An aspartate on a β-strand, with its negatively charged side chain available for hydrogen bonds and salt bridges, marked the site examined here. The target was a glutaredoxin protein from an unclassified Caudoviricetes virus, possibly one domain of a longer chain, and the binder was a nanobody (VHH) of 113 residues.

Target sequence: MIKTFYTVYTTSAFECPYCKIALDLLRVYGVDFIVKDINIDAGAREEFLAAGHTKVPQCYREDVLIGGSDKLKEHLRMTLVGAQNEAEIERKTKF

Starting nanobody: QVQLQESGGGLVQPGGSLRLSCAASGTTIRYSSMGWYRQAPGKERELVASISNRGRTNYAESVEGRFTISRDNVKNTLYLQMNSLKPEDTAMYYCRDEYYNSWGQGTQVTVSS

Here is the predicted structure of the unmutated complex.
Amino acid sequence: MIKTFYTVYTTSAFECPYCKIALDLLRVYGVDFIVKDINIDAGAREEFLAAGHTKVPQCYREDVLIGGSDKLKEHLRMTLVGAQNEAEIERKTKF
Amino acid sequence: QVQLQESGGGLVQPGGSLRLSCAASGTTIRYSSMGWYRQAPGKERELVASISNRGRTNYAESVEGRFTISRDNVKNTLYLQMNSLKPEDTAMYYCRDEYYNSWGQGTQVTVSS
Repeated sequence: MIKTFYTVYTTSAFECPYCKIALDLLRVYGVDFIVKDINIDAGAREEFLAAGHTKVPQCYREDVLIGGSDKLKEHLRMTLVGAQNEAEIERKTKF
Repeated sequence: QVQLQESGGGLVQPGGSLRLSCAASGTTIRYSSMGWYRQAPGKERELVASISNRGRTNYAESVEGRFTISRDNVKNTLYLQMNSLKPEDTAMYYCRDEYYNSWGQGTQVTVSS
């Protein structure tokens, strides 16, 4: 289980299927995350542009860029597989 | 889909305090990142504070140390405690569920001498 936090930059300015995939991944894996919408949050937009980004989503683990939804998926799979299995086993054996 | 209703706004003198509430219904907020935003007349809506699904908080620089965001997942409610209020804090305050991209209708906060 990851005990760090994630940030995902999204937009509400248009329909963003890959943003939805990224959010669903974070929710399903149960990690700690914050969403930053670059359309309505000027601070988030400044951060996004200063980092040189032009596309959403952009996903971070703390201050380290992971990338878009495909990179997030790979990252979560490589990092969390064992922790999810342990949590599921523990839940199933609880009285 | 989550539905959000803000309350707790009002008129207050500078230096005063208010506590905003955002009651959620339709689904639990337990698994969502939540935020408070504000919009003064003629200005863009801006983030005030956010709180992750696990309780990690983030604040705009202008409110750091004065405002506290919190959540009660049992009551399905988000809060904003606002202390040391300034005239610059006058705005309509909105609750948002970041996962569902859902907004409340807003509650007015007016800080005036």

Every structure and every judgment about binding was computed, and nothing was measured. Residues were numbered sequentially along each chain, not by an antibody convention.

In the starting model, the nanobody's CDR2 loop met the target around that aspartate, Asp32. CDR3 reached from the target's helical Leu23 and Arg27 to its strand residues Val35 and Asp37, while the framework covered the target's Ile40 and Asp41. Each trial altered the best design so far, called the parent.

## Trial 1: Ser33Asn + Arg96Phe

Ser33 in CDR1 only grazed the target's Phe33, Ile34 and Val35, while Arg96 in CDR3 formed a salt bridge with the target's Asp37. Together, the Ser33Asn + Arg96Phe substitutions reduced predicted affinity. No reliable pose emerged. Losing the charge pair or crowding the strand could have been responsible, and the trial did not separate the two.

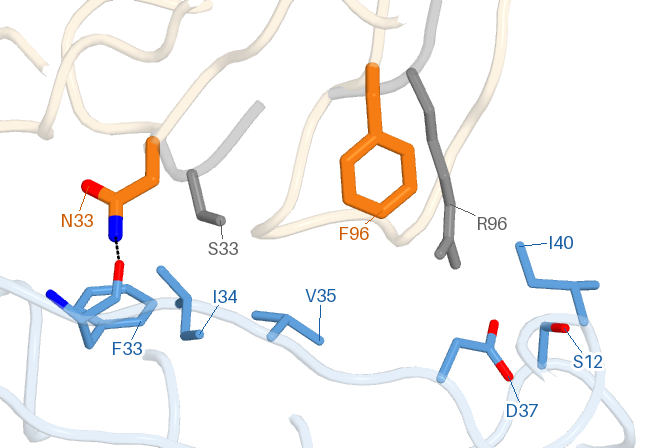
Ser33Asn + Arg96Phe near the target's Phe33, Ile34, Val35 and Asp37, with old side chains in gray, new ones in orange and target residues in blue. Only one of the repeated predictions is pictured each time, with dashes for its possible hydrogen bonds; the text counts only contacts that most of the models share.

## Trial 2: Ser52Gln

Ser52 in CDR2 hydrogen-bonded to the target's Asp32. Relative to the parent, Ser52Gln weakened modelled binding, and the complex could not be placed with confidence. Glutamine can also donate a hydrogen bond, but its longer side chain probably did not fit where the short hydroxyl had.

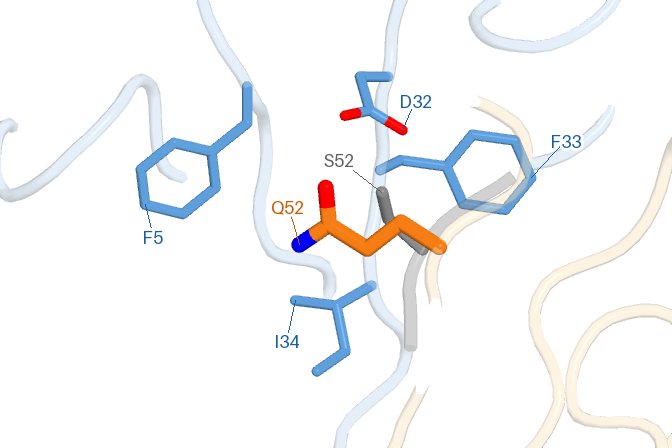
Ser52Gln beside the target's Phe5, Asp32, Phe33 and Ile34.

## Trial 3: Arg54Asn

Arg54 in CDR2 lay against the target's Asp32 and hydrogen-bonded to the backbone of its Gly30. The Arg54Asn variant was predicted to be a worse binder than the parent. Its orientation was uncertain. Asparagine may have been too short to keep arginine's contacts while offering nothing in their place.

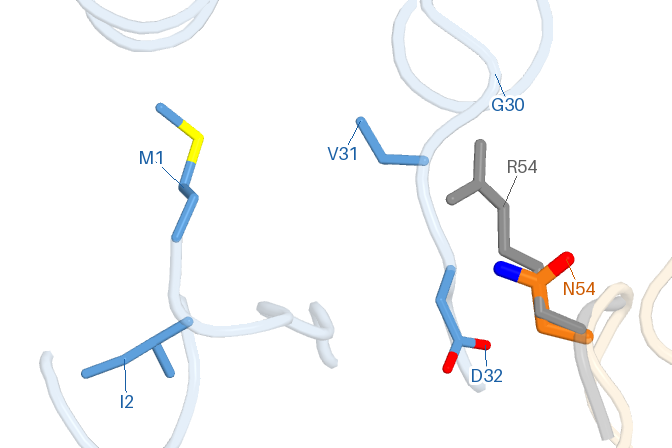
Arg54Asn near the target's Gly30, Val31 and Asp32.

## Trial 4: Ser52Asn + Tyr100Phe

Ser52 supplied its hydrogen bond to the target's Asp32, whereas Tyr100 in CDR3 merely brushed the target's Arg27. The Ser52Asn + Tyr100Phe substitutions lowered computed affinity and left no dependable pose. Enlarging the serine was a plausible cause, although removal of the tyrosine hydroxyl could have contributed.

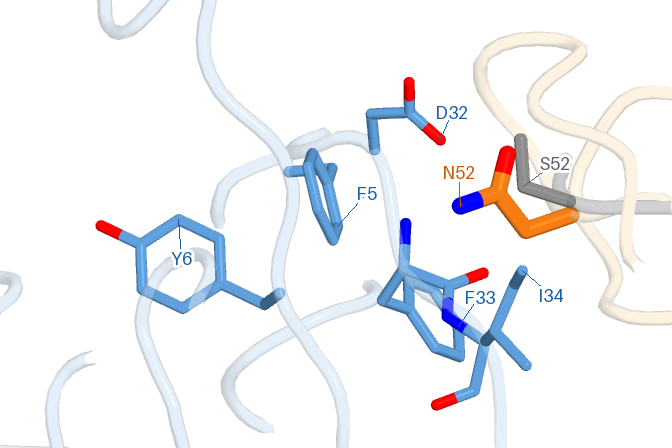
Ser52Asn, with the variant laid onto the parent's pose, near the target's Phe5, Asp32, Phe33 and Ile34.

## Trial 5: Ser52Leu + Tyr99Leu

Ser52 bonded to the target's Asp32, and Tyr99 in CDR3 rested on the target's Leu23, Asp24 and Arg27, with a hydrogen bond to Asp24. The predicted effect of Ser52Leu + Tyr99Leu was to reduce binding. The model found no convincing arrangement. Leucine side chains could replace neither hydrogen bond, but the cost of each change remained unknown.

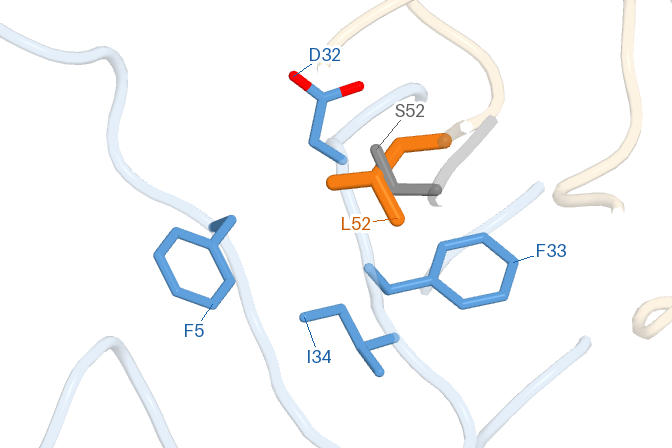
Ser52Leu beside the target's Phe5, Asp32, Phe33 and Ile34.

## Trial 6: Arg54Thr

Arg54 reached past the target's Asp32 to the backbone of its Gly30. The Arg54Thr variant was expected to bind less well than the parent, and it had no well-defined pose. Like asparagine, threonine probably gave up arginine's reach while still occupying space close to the loop backbone.

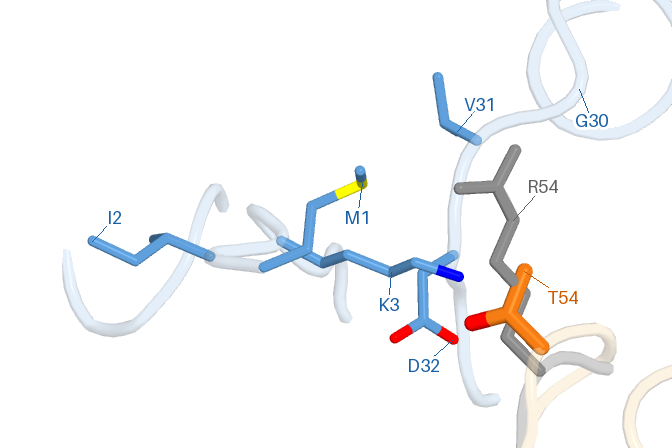
Arg54Thr near the target's Lys3, Gly30, Val31 and Asp32.

## Trial 7: Arg54Gly

Arg54 still made its contacts with the target's Gly30 and Asp32. The Arg54Gly substitution enhanced predicted affinity and was carried forward.

The backbone of Gly54 now hydrogen-bonded to the target's Asp32. In CDR1, Ser33 settled against the target's Ile34 and bonded to the backbone of its Val35, while Tyr31 gained a backbone hydrogen bond with the target's Arg27. Having no side chain, glycine may have allowed a loop shape or a close approach unavailable to arginine, asparagine and threonine.

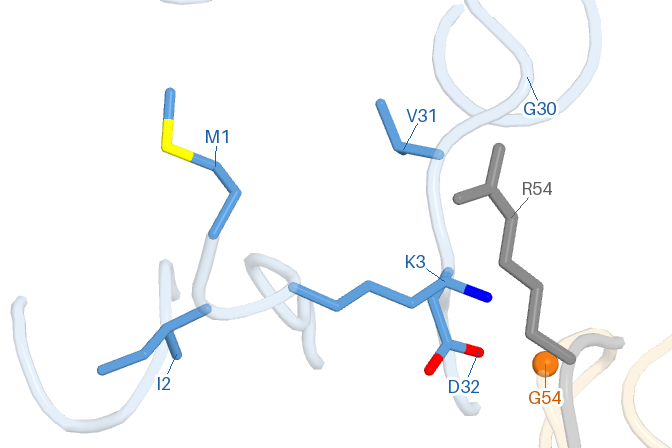
Arg54Gly near the target's Lys3, Gly30, Val31 and Asp32.

## Trial 8: Tyr99Val

Tyr99 lay on the target's Leu23 and Arg27 and hydrogen-bonded to its Asp24. Relative to the parent, Tyr99Val improved modelled binding, and it was retained.

Val99 contacted the target's Arg27 and Phe33, and the neighboring Tyr100 acquired a hydrogen bond to Arg27. The bond to Asp24 thus appeared dispensable. A compact nonpolar side chain probably suited the junction of helix and strand, letting CDR3 sit more favorably.

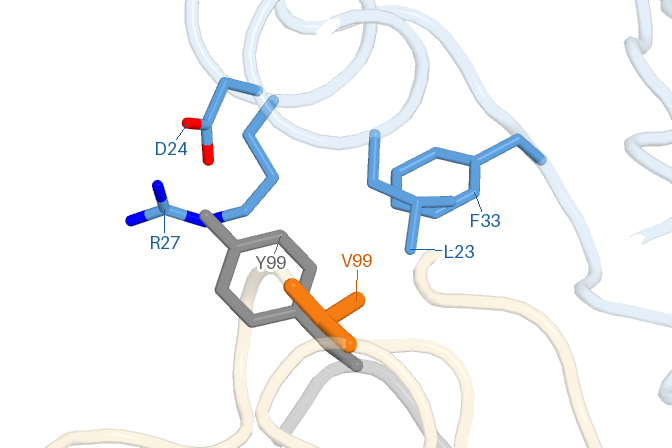
Tyr99Val among the target's Leu23, Asp24, Arg27 and Phe33.

## Trial 9: Arg56Leu

Arg56 in CDR2 leaned on the target's Phe5. Its salt bridge, originally to the target's Asp32, now went to the target's Glu62. The Arg56Leu variant was predicted to be a far worse binder than the parent.

Leucine kept the Phe5 contact but could not pair with the glutamate. The binder's Ser33 and Ser50 also came away from the target's Ile34, and Ser52 from Phe5. The charge pair had apparently helped hold the surrounding surface in place.

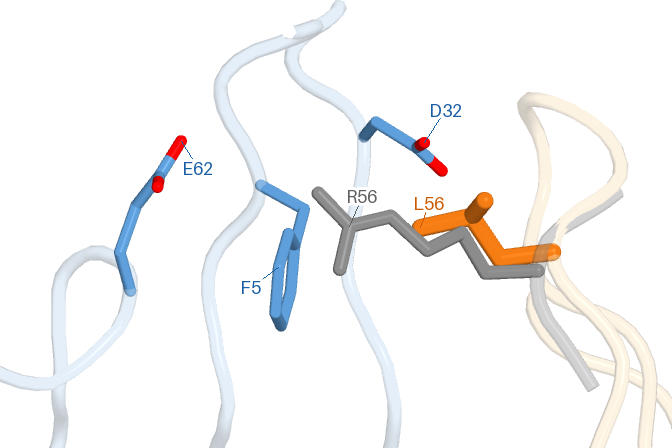
Arg56Leu near the target's Phe5, Asp32 and Glu62.

## Trial 10: Ile29Trp + Glu98Asp

Ile29 in CDR1 had no persistent contact with the target, and Glu98 in CDR3 rested on the target's Val35. The Ile29Trp + Glu98Asp substitutions raised computed affinity, and both entered the parent.

Trp29 likewise made no lasting contact, and Asp98 stayed on Val35. Elsewhere, framework Leu47 gained a backbone-to-backbone hydrogen bond with the target's Ile40 and Val99 reached the target's Leu23, while Asn53 stopped packing against the target's Phe33. The substituted residues' own contacts did not explain the gain, and neither could be credited alone.

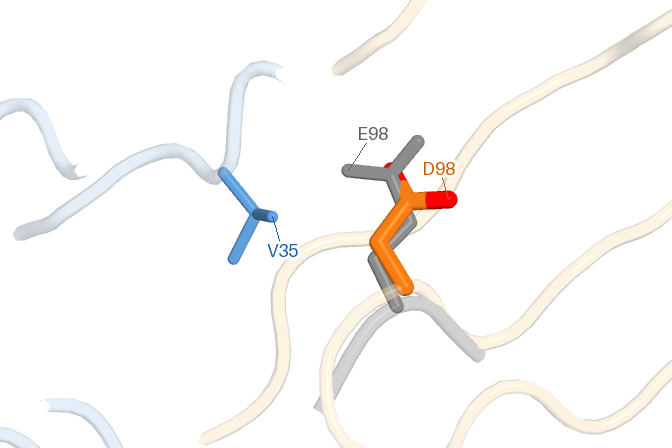
Glu98Asp beside the target's Val35.

## Trial 11: Ser52Leu + Gly54Thr

Ser52 and the Gly54 backbone both hydrogen-bonded to the target's Asp32, and the serine also nestled against the target's Phe33 and Ile34. The modelled effect of Ser52Leu + Gly54Thr was a large loss of binding. No credible pose remained. Added bulk at two closely fitted positions probably disrupted recognition of the aspartate, in unknown proportions.

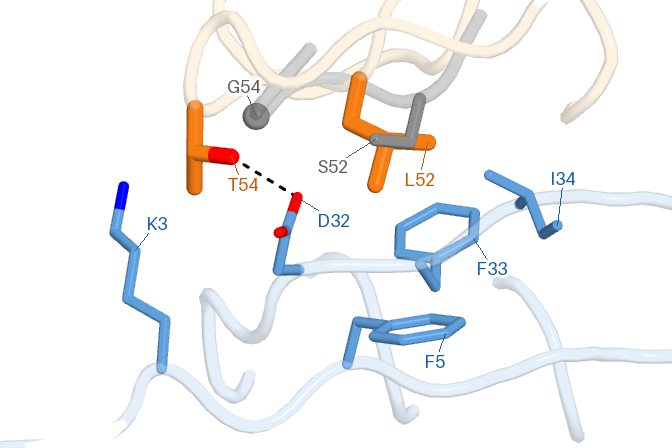
Ser52Leu + Gly54Thr near the target's Lys3, Phe5, Asp32, Phe33 and Ile34.

## Trial 12: Ile51Ala + Arg56Leu

Ile51 in CDR2 had only marginal contact with the target's Ile34, while Arg56 engaged the target's Phe5 and Glu62. The Ile51Ala + Arg56Leu variant was expected to be a poorer binder than the parent.

Ala51 remained peripheral. Leu56 touched Phe5 and Ile34, but the salt bridge was gone, as was the hydrogen bond from the binder's Asn53 to the target's Phe33 backbone. The loss was milder than with Arg56Leu alone, but the parent had since changed, so compensation by alanine could not be assumed.

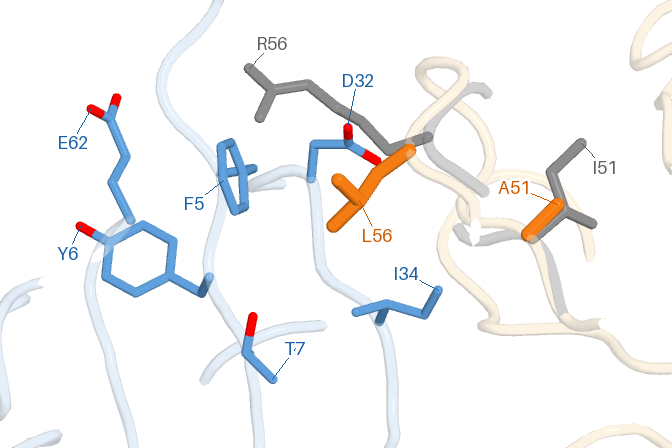
Ile51Ala + Arg56Leu near the target's Phe5, Asp32, Ile34 and Glu62.

## Trial 13: Ile51Pro

Ile51 scarcely met the target's Ile34. The Ile51Pro substitution greatly reduced predicted affinity and left the pose unresolved. So slight a contact could hardly account for this. Proline lacks a backbone amide hydrogen and restricts the chain, so it may have distorted the support for Ser52 in a way that alanine, which retained a pose, did not.

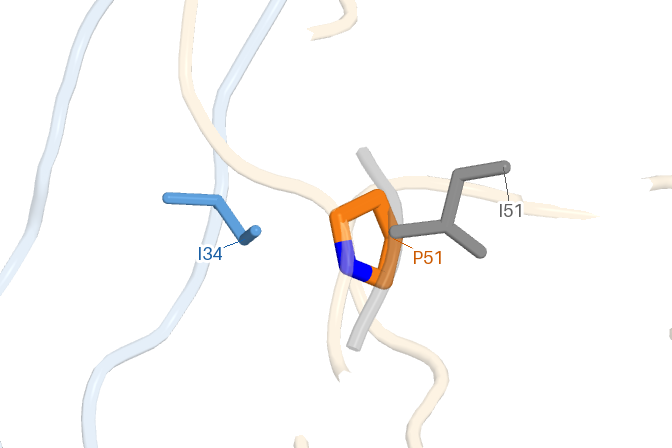
Ile51Pro, with the variant laid onto the parent's pose, beside the target's Ile34.

## Trial 14: Gly54Arg

Gly54 bonded through its backbone to the target's Asp32. Relative to the parent, restoring the original residue with Gly54Arg diminished computed binding.

Arg54 again lay on Asp32 and bonded to the target's Gly30 backbone. Tyr31 regained packing with the target's Arg27, and Asn53 with its Phe33, while Arg56 switched from the target's Glu62 back to Asp32. The recovered contacts were apparently worth less than the arrangement glycine allowed, in which Asp32 met the loop backbone and Arg56 paired with Glu62.

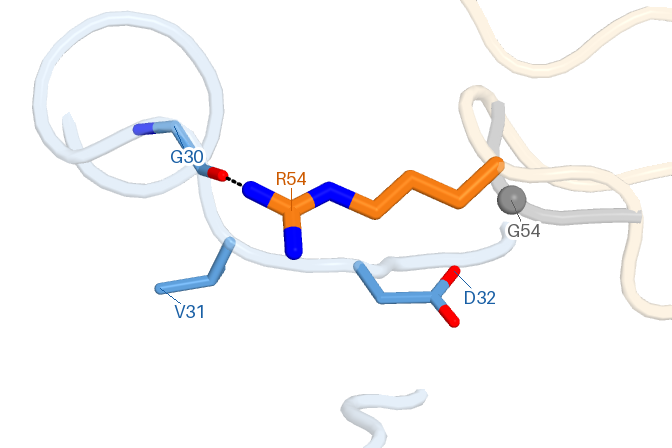
Gly54Arg near the target's Gly30, Val31 and Asp32.

## Trial 15: Ser52Gln + Gly55Glu

Ser52 fitted against the target's Phe33 and Ile34 while bonding to its Asp32, which Gly55 in CDR2 only skimmed. The Ser52Gln + Gly55Glu variant was predicted to bind much more weakly than the parent. No trustworthy pose was obtained. Glutamine at 52 had already been unfavorable alone, and a new negative charge near Asp32 may have added repulsion.

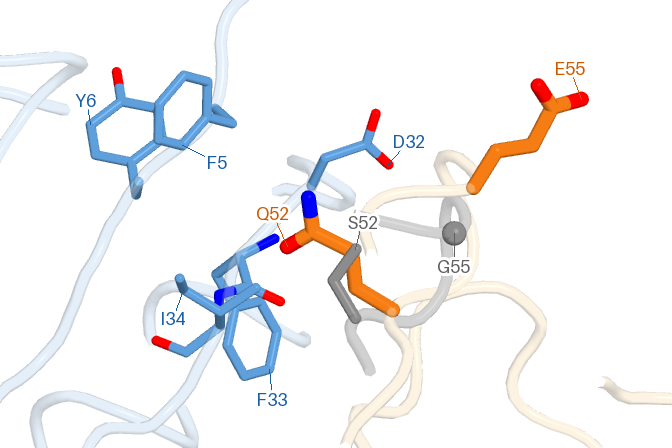
Ser52Gln + Gly55Glu near the target's Phe5, Asp32, Phe33 and Ile34.

## Trial 16: Tyr31Met + Ser32Leu

In CDR1, Tyr31 lightly touched the target's Arg27, Phe33 and Lys92, and Ser32 had no consistent contact. The Tyr31Met + Ser32Leu substitutions increased modelled affinity and were both kept.

Met31 made no sustained contact, whereas Leu32 settled on the target's Arg27 and Phe33. Val99 lost its contact with the target's Leu23. Leucine suits an aromatic ring and the hydrocarbon portion of an arginine, so this packing was a plausible source of the gain, though it was never tested separately.

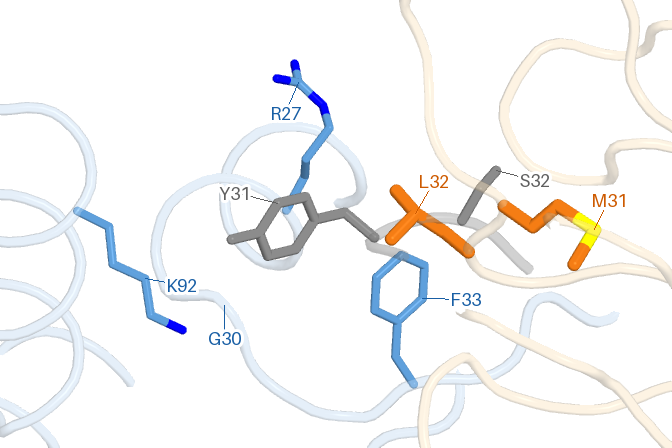
Tyr31Met + Ser32Leu near the target's Arg27, Gly30, Phe33 and Lys92.

## Trial 17: Ser33Asp

The binder's Ser33 lay closely against the target's Phe33, Ile34 and Val35, hydrogen-bonding to the Val35 backbone. The predicted effect of Ser33Asp was a sharp reduction in binding, and the variant had no assured pose. A larger, charged group was probably hard to bury against this nonpolar stretch. The result was consistent with the earlier loss in the variant containing Ser33Asn.

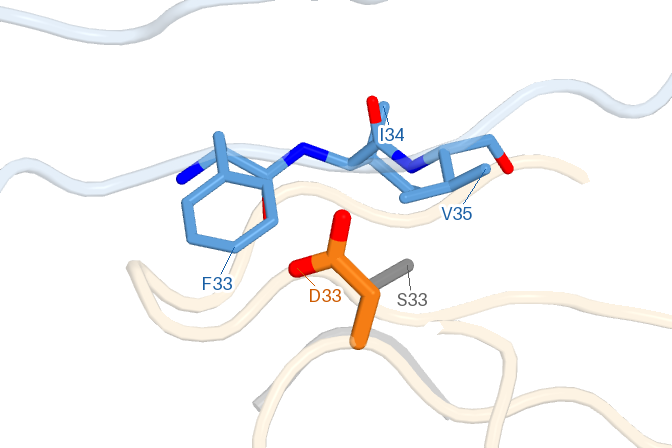
Ser33Asp, with the variant laid onto the parent's pose, beside the target's Phe33, Ile34 and Val35.

## What the target favored

The best design came from trial 16 and combined Ile29Trp + Tyr31Met + Ser32Leu + Arg54Gly + Glu98Asp + Tyr99Val. It was predicted to bind far better than the starting nanobody, with a confidently modelled interface.

Final nanobody: QVQLQESGGGLVQPGGSLRLSCAASGTTWRMLSMGWYRQAPGKERELVASISNGGRTNYAESVEGRFTISRDNVKNTLYLQMNSLKPEDTAMYYCRDDVYNSWGQGTQVTVSS

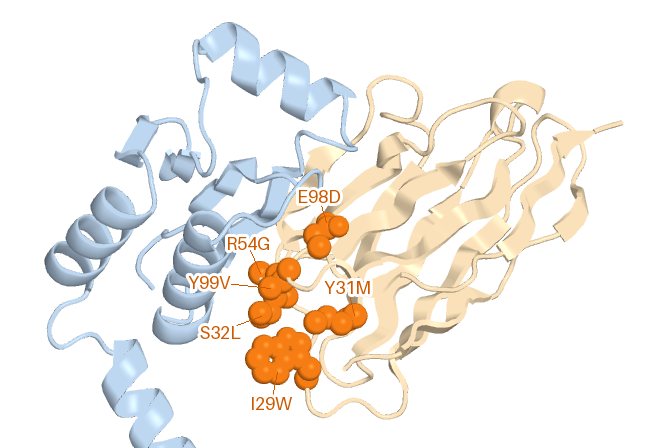
The final complex, with the target in pale blue, the binder in pale orange and side chains differing from the start as orange spheres.

The predictions favored small residues where the binder met the target's strand. Ser52 and the Gly54 backbone engaged the target's Asp32, Asn53 bonded to the backbone of its Val31 and Phe33, and Ser33 bonded to that of its Val35. Ser50 covered the target's Ile34.

Around this core, the models favored arginines opposite acidic residues: Arg56 with the target's Glu62 and, on less direct evidence, Arg96 with its Asp37. Aliphatic Leu32 and Val99 suited the target's Phe33, with Leu32 and a hydrogen bond from Tyr100 engaging its Arg27. Asp98 rested on the target's Val35. Framework Tyr37 and Trp103 covered the target's Ile40, and Leu47 met its Asp41, though these three were never varied.

The changes to avoid, according to the predictions, were enlarging the binder's Ser52 or Ser33, especially burying a charge at 33, replacing Gly54 with a side-chain-bearing residue, putting proline at 51, and exchanging Arg56 for a residue offering only nonpolar packing.